Mutations in a minibinder against a Bastillevirinae flavodoxin

A tryptophan stands out on one helix of the target, a flavodoxin from Bastillevirinae, offering a broad aromatic face beside a tyrosine and a neighbouring stretch of beta strand. The starting design is a 75-residue minibinder modelled against this site.

Target sequence: MTSKKKATMFVYSRKGNTAGILEPLDESYFEYIFQVDKNTIPAEVELAFNDSDVIFIGVPTYFPTYQNEPSYPAYLEVFEYVIKHLEGKTIVVFGSGRSEYALFCGAVDYLGDYLSVKNKVYKFKFEGFPKTSEQNYFKWMVEELLYAE

Starting binder sequence: MRRRKPMTEEIRERLRELFEEIAEGVPEEIAEAFEEALEEKDPVQIVIALQEYEMLNEDAYEIVDEMFEILKGLR

Modelled complex:
């Protein structure tokens, strides 16, 4: 018998590219869904993360011209503490980027590398709006992580 | 119930053979990730490596799709 693992989907996507990977997904995969905006409350996210075995974190990459760190949108900084204190979880960090910038999907790399110290981390990167094949790979991955033993 | 069929050595060898058909030009980082994922028997990491390669080389899509179908058959 395989029981479904509890999951949170936490996604920021102003242009729709990062969120586009989610289009074929059934909302019932996730016990908690945060389409992050100005009304999203950090304490509620923390409770959802604590209740989840698998956490999906969608972050777009906005490239500055320098190499070191991609810029997060300013209000995602409010959630930085909650996200960076995760441990003992399976985490998928995913997001859209642009290949002509020096750090392709740098936000995914930055956050994923940070989290990998205390969590099992998968990084899922794509360029622009995701292709159908990428949506299918992502959906398969979601199902594998939530239902497979 | 979603019991996955085991990733046998035969299946891993088939995946390795298919990957070798597209391996020319594959960045070393992707090839290393693919081999590590095979050794760990982690189908999610295998799919991620294949997706990253397909993003760099769309001509590989038929072989990548074949490998993906093998992985889907394990479910």
């Amino acid at each position: 018998m395989t029981s479904k693992k509890k999951a949170t989907m936490f996604v920021y996507s102003r242009k729709g590219n990062t969120a586009g990977i989610l289009e074929p997904l059934d909302e019932s995969y996730f016990e908690y869904i945060f389409q992050v905006d100005k009304n999203t409350i950090p304490a509620e996210v923390e409770l959802a993360f604590n209740d989840s075995d698998v956490i999906f974190i969608g972050v777009p990459t906005y490239f500055p011209t320098y190499q070191n760190e991609p810029s997060y949108p300013a209000y995602l900084e409010v959630f930085e503490y909650v996200i960076k204190h995760l441990e003992g979880k399976t985490i998928v960090v995913f997001g859209s980027g642009r290949s002509e910038y020096a750090l392709f999907c740098g936000a995914v790399d930055y956050l994923g590398d940070y989290l990998s110290v205390k969590n099992k981390v998968y990084k899922f990167k794509f360029e622009g709006f995701p292709k159908t094949s990428e949506q299918n790979y992502f959906k398969w991955m979601v199902e594998e992580l939530l239902y497979a033993e | 119930m979603r019991r996955r069929k085991p990733m046998t050595e035969e299946i891993r060898e088939r995946l390795r053979e298919l990957f070798e058909e597209i391996a020319e030009g594959v960045p070393e980082e992707i090839a290393e990730a693919f081999e590590e994922a095979l050794e760990e028997k982690d189908p999610v990491q295998i799919v991620i490596a294949l997706q990253e390669y397909e993003m760099l080389n769309e001509d590989a899509y038929e072989i990548v799709d074949e490998m993906f179908e093998i992985l889907k058959g394990l479910r």

That tryptophan is Trp140, and the tyrosine is Tyr137. The binder's third helix runs past both and reaches the target's strand residues Tyr122 to Phe126, while its fourth helix and tail also lie against Trp140. All structures and changes in binding described here come from computation, and no measurement confirms them. Each mutant is compared with the template, meaning the best design so far, and mutations always refer to the binder.

With p.Glu52Asn, in the third helix, predicted binding is essentially unchanged. The glutamate only grazes the target's Lys123, and the asparagine finds no lasting partner, so this position seems to contribute little. The starting design remains the template.

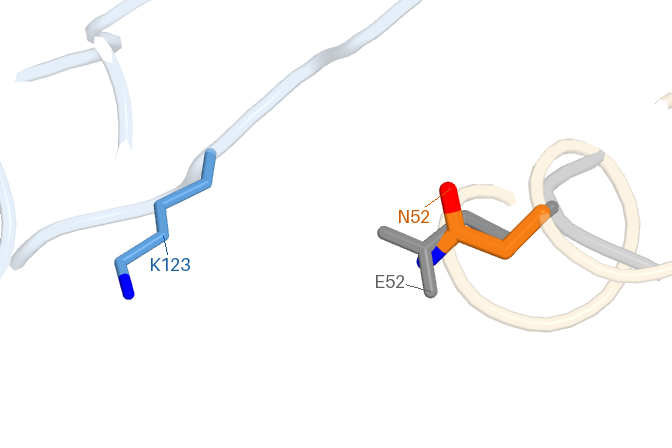
The p.Glu52Asn site beside target Lys123, with the old side chain in gray, the new one in orange and target residues in blue. Each close-up shows one of several predicted models, with close polar atoms joined by dashes; the text follows the consensus of the predictions, so the two can differ.

The mutation p.Val64Ile, in the fourth helix, has a positive predicted effect. Both side chains only brush the target's Tyr137. Elsewhere, binder Met55 gains contact with target Lys125, and binder Ile48 loses contact with target Met141. The extra methyl group may adjust how the binder's helices sit together, although the contacts give no clear explanation. This mutant becomes the template.

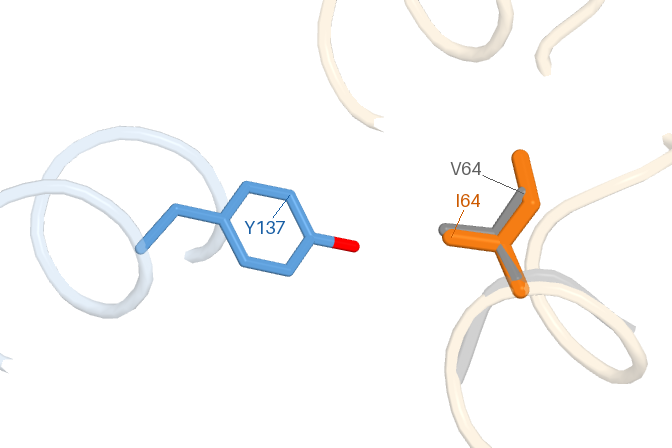
Close-up of p.Val64Ile with target Tyr137.

Predicted binding is much weaker with p.Glu54Lys. The glutamate, in the third helix, hydrogen bonds to the target's Ser133 and Tyr137 and rests against the tyrosine ring. Lysine keeps those bonds but loses the packing. It also brings a positive charge near the target's Lys131, a plausible source of repulsion. Glu54 stays.

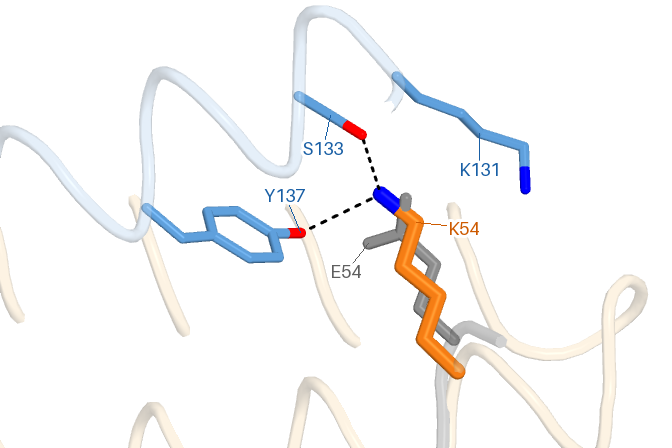
Close-up of p.Glu54Lys with target Lys131, Ser133 and Tyr137.

Combining p.Met1Ala, p.Asp42Lys, p.Gln45Met and p.Met55Phe has a strongly negative predicted effect, and the mutant cannot be placed reliably on the target. In the template, Met1 has no steady partner, Asp42 forms a salt bridge with target Lys120, Asp42 and Gln45 both contact target Tyr122, and Met55 lies against target Phe104, Lys125 and Phe126. Charge reversal beside Lys120 and a rigid ring at position 55 are reasonable suspects, but neither is tested alone. None of these mutations is kept.

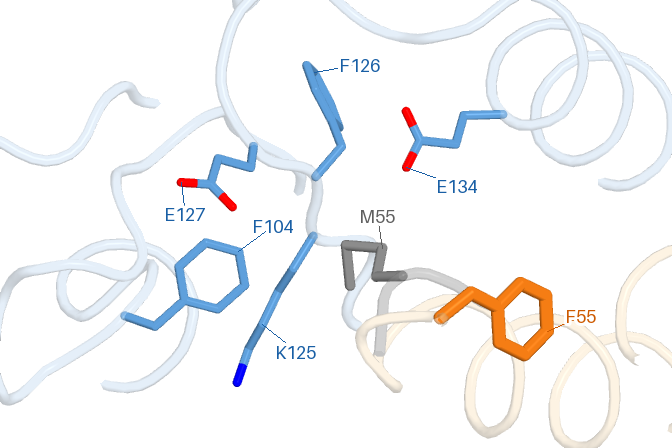
The p.Met55Phe site, with the mutant laid onto the template's pose, near target Phe104, Lys125 and Phe126.

For p.Phe68Trp, predicted binding is weaker. Either ring, projecting from the fourth helix, packs against the target's Tyr137 and Trp140. With tryptophan, however, the binder's Val44 and Lys72 both lose contact with Trp140, which suggests that the larger ring crowds its neighbours. The template keeps phenylalanine.

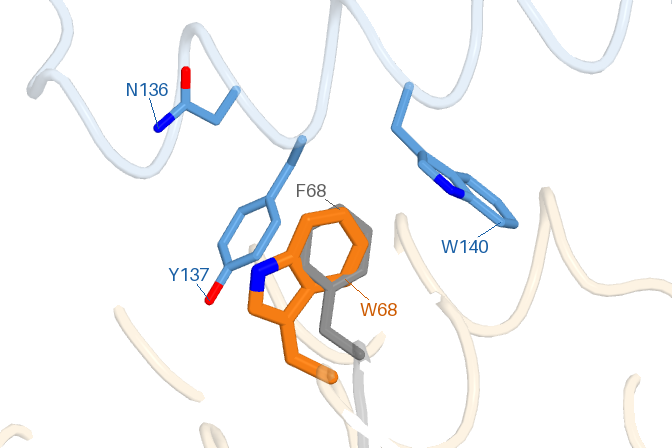
Close-up of p.Phe68Trp with target Asn136, Tyr137 and Trp140.

The predicted effect of p.Leu71Ala is strongly negative. Like the alanine that replaces it, this fourth-helix leucine has only marginal contact with the target's Trp140. Yet binder Arg75 loses its hydrogen bond to the Trp140 backbone and its salt bridges with target Glu143 and Glu144. Leucine probably supports the binder's own packing and so positions the end of the chain. It is retained.

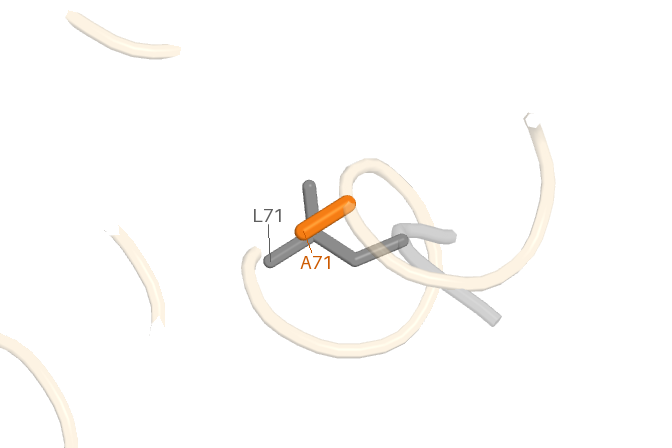
Close-up of p.Leu71Ala, with no target residue near enough to be drawn.

The p.Glu54Arg mutant is predicted to bind much more weakly. Arginine preserves the hydrogen bond to target Ser133 and the packing on Tyr137, but loses the hydrogen bond to that tyrosine. Lysine and arginine thus keep different contacts and fare similarly, pointing to their shared positive charge near target Lys131 as the likely problem. The template is unchanged.

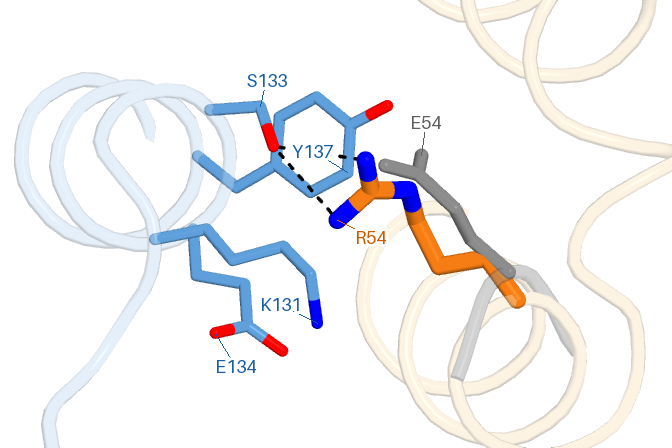
Close-up of p.Glu54Arg with target Lys131, Ser133, Glu134 and Tyr137.

Introducing p.Gln51Tyr in the third helix makes predicted binding weaker. Glutamine packs against the target's Phe124, Glu134 and Tyr137 and hydrogen bonds to Glu134 and the Lys125 backbone. Tyrosine does all this and adds packing on Lys125. The cost appears nearby, where binder Glu54 loses its bond to Ser133 and its packing on Tyr137, and binder Met55 leaves target Phe104. The bulky ring may displace this end of the helix, and it is not adopted.

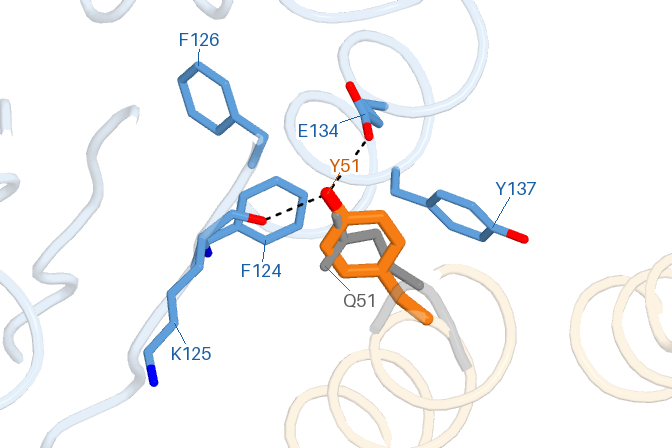
Close-up of p.Gln51Tyr with target Phe124, Lys125, Glu134 and Tyr137.

With p.Glu40Arg, in the second helix, the predicted effect is neutral. Glutamate is only just within reach of the target's Lys120, and arginine makes no persistent contact. Charge reversal seems tolerable this far out on the rim, but the template keeps Glu40.

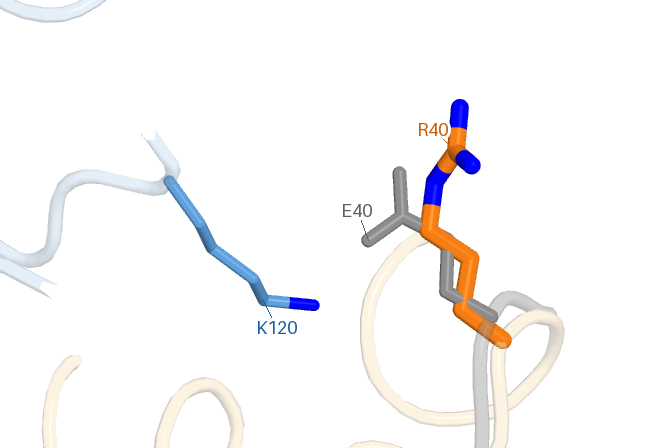
Close-up of p.Glu40Arg with target Lys120.

The mutation p.Val44Leu has a negative predicted effect. Near the start of the third helix, both residues pack among the target's Tyr122, Trp140, Met141, Glu144 and Leu145, while in the mutant binder Arg75 loses its bond to the Trp140 backbone. Since the partners at position 44 are the same, shape may be the issue: leucine branches farther from the backbone than valine and may fit this hollow less well. Valine stays for now.

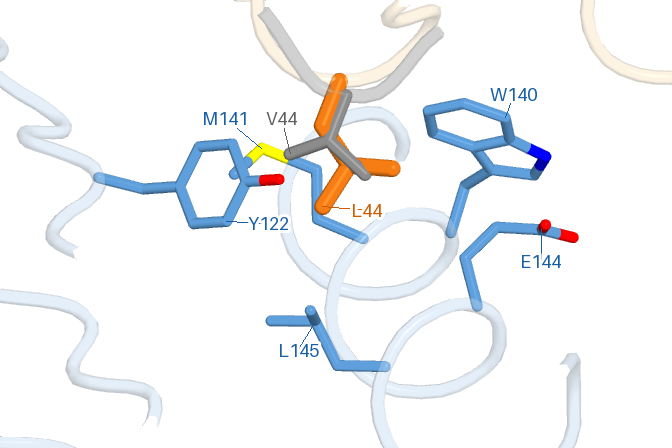
Close-up of p.Val44Leu with target Tyr122, Trp140, Met141, Glu144 and Leu145.

For p.Ile48Trp, predicted binding is far weaker, and no dependable bound arrangement emerges. Isoleucine sits in the middle of the third helix against the target's Tyr122. An indole ring is probably too large for the space between that helix and the target's strand, though there is no trustworthy pose to show it. Ile48 remains.

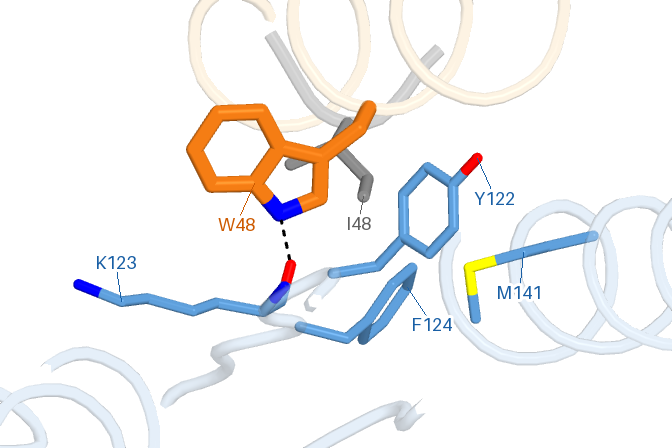
Close-up of p.Ile48Trp with target Tyr122, Lys123, Phe124 and Met141.

Together, p.Glu40Asp, p.Pro43Leu, p.Gln51Glu and p.Arg75Glu make predicted binding much weaker, leaving the binder's position uncertain. In the template, Glu40 is peripheral, Pro43 rests on target Trp140, Gln51 bonds to target Glu134, and Arg75 pairs with target Glu143 and Glu144. The new glutamates would both face acidic residues, and leucine adds bulk beside Trp140. Any of these could contribute, and the whole set is dropped.

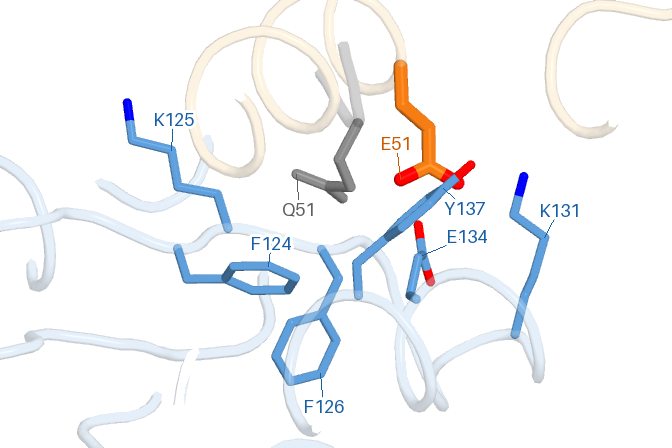
The p.Gln51Glu site, with the mutant laid onto the template's pose, near target Phe124, Lys125, Glu134 and Tyr137.

Predicted binding is stronger with p.Pro43Ala. At the start of the third helix, alanine packs on the target's Trp140 just as proline does. The contacts do not account for the gain, but a small methyl group and a less constrained backbone may let the helix settle more comfortably against the ring. This mutant is the new template.

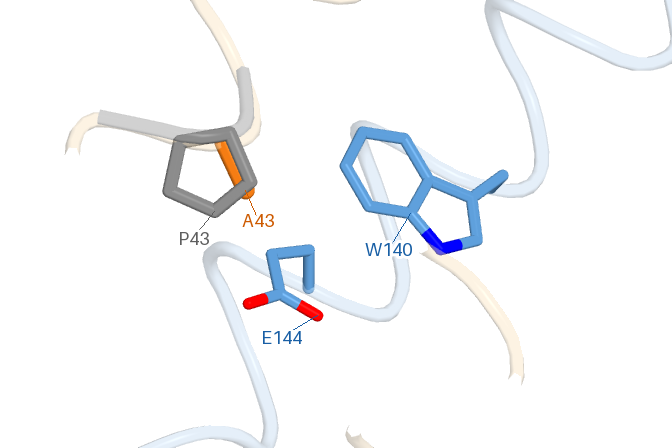
Close-up of p.Pro43Ala with target Trp140 and Glu144.

At the binder's C terminus, p.Arg75Ser leaves predicted binding about the same. In this template, arginine packs on the target's Trp140 and forms a salt bridge with Glu143, whereas serine hydrogen bonds to Glu144. The arginine contacts therefore appear dispensable, suggesting that their loss alone does not explain the p.Leu71Ala result. The template does not change.

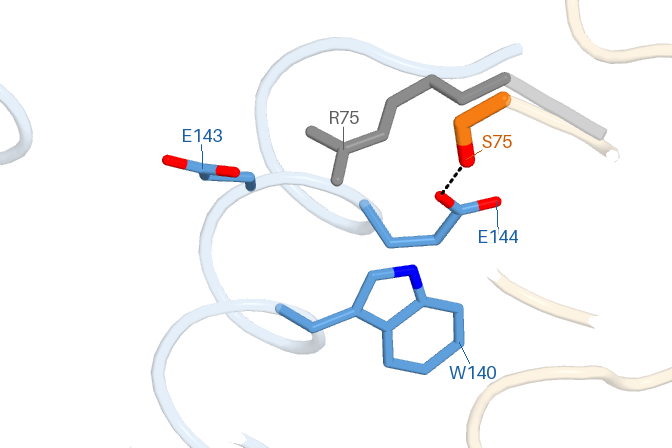
Close-up of p.Arg75Ser with target Trp140, Glu143 and Glu144.

The p.Glu54Ala mutant has weaker predicted binding. Alanine gives up the contacts with target Ser133 and Tyr137, and a new hydrogen bond from binder Asp65 to Tyr137 evidently does not compensate. The penalty is milder than with lysine or arginine on the earlier template, consistent with glutamate being useful here and positive charge carrying an added cost. Glu54 is kept.

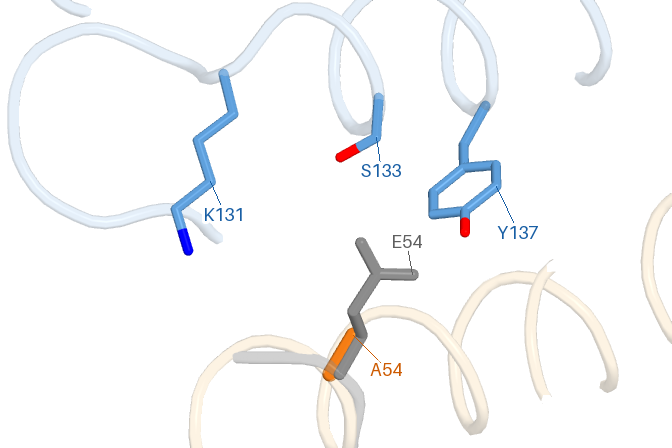
Close-up of p.Glu54Ala with target Lys131, Ser133 and Tyr137.

The combination of p.Val44Ile, p.Gln51Asn, p.Asp65Glu and p.Arg75Ser has a positive predicted effect. Ile44 keeps valine's partners and, unlike leucine, its branching next to the backbone. Asn51 retains the bond to the target's Lys125 backbone and the packing on Tyr137, but gives up Phe124 and Glu134. In the fourth helix, Glu65 hydrogen bonds to Tyr137 where the template's shorter aspartate has no steady partner, and Ser75 again bonds to Glu144.

Elsewhere, binder Met1 gains contacts with target Ser3, Lys5 and Tyr147, while binder Glu58 loses its salt bridge with Lys131 and Glu54 its packing on Tyr137. Only p.Arg75Ser has been tried alone, with a neutral predicted effect, so no single mutation can take the credit. All four pass into the new template.

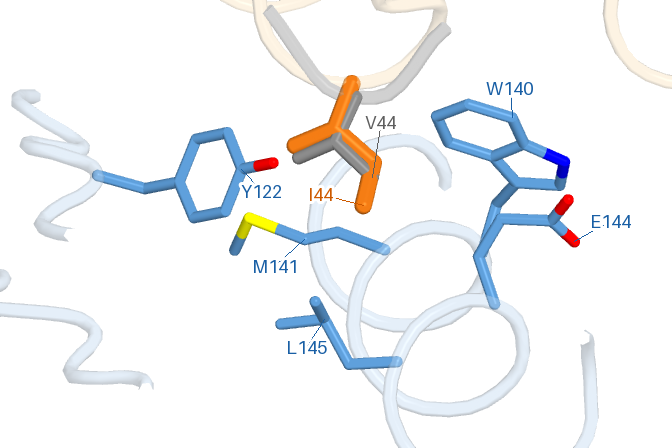
Close-up of p.Val44Ile with target Tyr122, Trp140, Met141, Glu144 and Leu145.

With p.Gln45Glu, predicted binding is weaker. This third-helix residue still packs on the target's Tyr122 and gains a salt bridge with Lys120, while binder Met1 loses its backbone bond to target Ser3. Binder Asp42 already pairs with Lys120, so another carboxylate may bring more repulsion and desolvation cost than benefit. Gln45 stays.

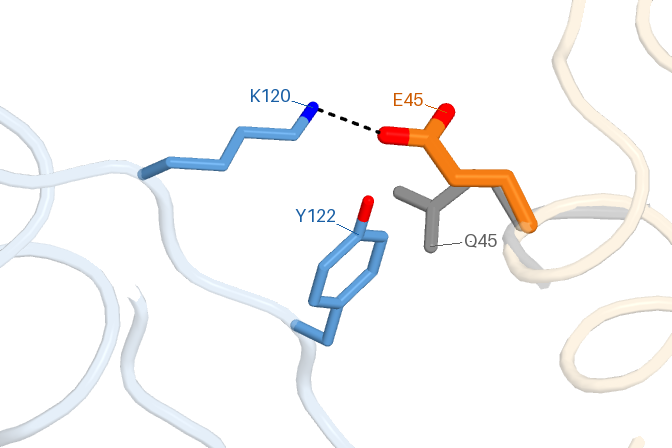
Close-up of p.Gln45Glu with target Lys120 and Tyr122.

The predicted effect of p.Ala43Leu is strongly negative. Alanine rests on the target's Trp140, but leucine holds no stable contact, and binder Met1 comes away from target Ser3, Lys5 and Tyr147. Taken with the proline result, this suggests that only a small side chain fits well here. The template keeps alanine.

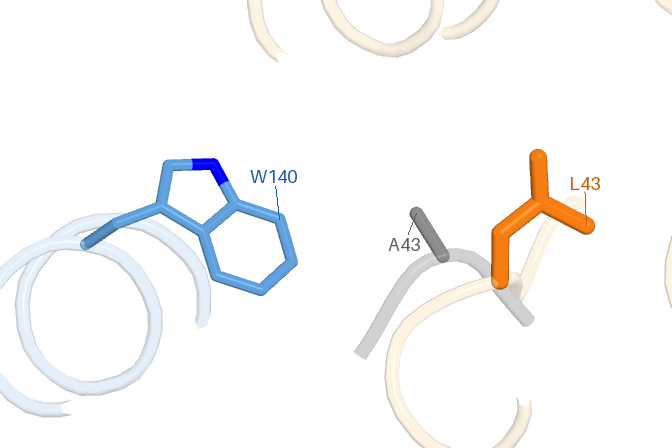
Close-up of p.Ala43Leu with target Trp140.

For p.Val26Ala, predicted binding is effectively unchanged. The position lies in a binder loop where neither residue has steady contact with the target, which fits the neutral result. The mutation is not carried forward.

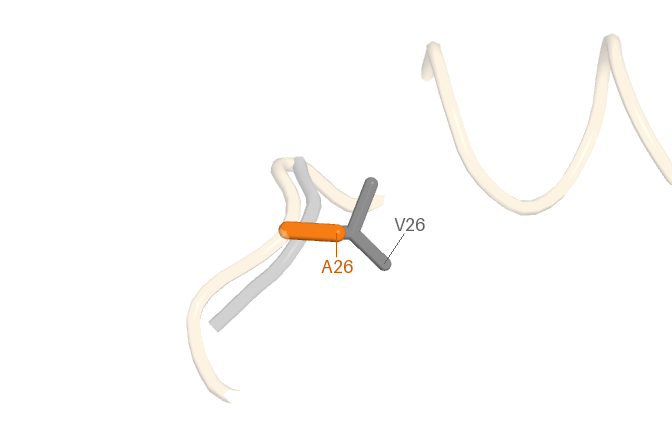
Close-up of p.Val26Ala, with no target residue near enough to be drawn.

The best design overall carries p.Pro43Ala, p.Val44Ile, p.Gln51Asn, p.Val64Ile, p.Asp65Glu and p.Arg75Ser. Its predicted binding is much stronger than that of the starting design, and its interface is modelled with confidence.

Final binder sequence: MRRRKPMTEEIRERLRELFEEIAEGVPEEIAEAFEEALEEKDAIQIVIALNEYEMLNEDAYEIIEEMFEILKGLS

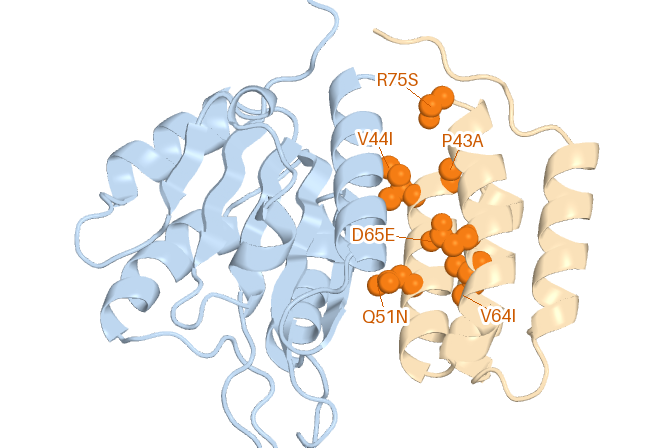
The whole final complex, with the target in pale blue, the binder in pale orange and side chains that differ from the start as orange spheres.

The predictions favor a closely fitted nonpolar surface over the target's Trp140, Tyr137 and Tyr122. On the binder, that means a small alanine at 43, a beta-branched residue at 44, isoleucine at 48 and phenylalanine at 68, with Val47 and Lys72 also covering Trp140. Met55 extends the surface to the target's Phe104 and Phe126. Behind the interface, isoleucine at 64 and leucine at 71 are favored despite little direct contact.

Among polar positions, the clearest predicted preference is for binder Glu54, which in the final model bonds to target Ser133 and Tyr137 and forms a salt bridge with Lys131. The favored design also has a compact amide at 51 facing the Lys125 backbone, Glu65 reaching Tyr137, Asp42 paired with Lys120, and its N terminus along the target's Glu144 and Tyr147, though none of these features is tested in isolation. Positions 26, 40, 52 and 75 tolerate the single substitutions tried.

The predictions argue against positive charge at 54, an added acid at 45, leucine at 43 or 44, larger rings at 48, 51 or 68, and trimming Leu71 to alanine. On this target they favor side chains that fit without disturbing their neighbours over ones that simply add bulk or another contact.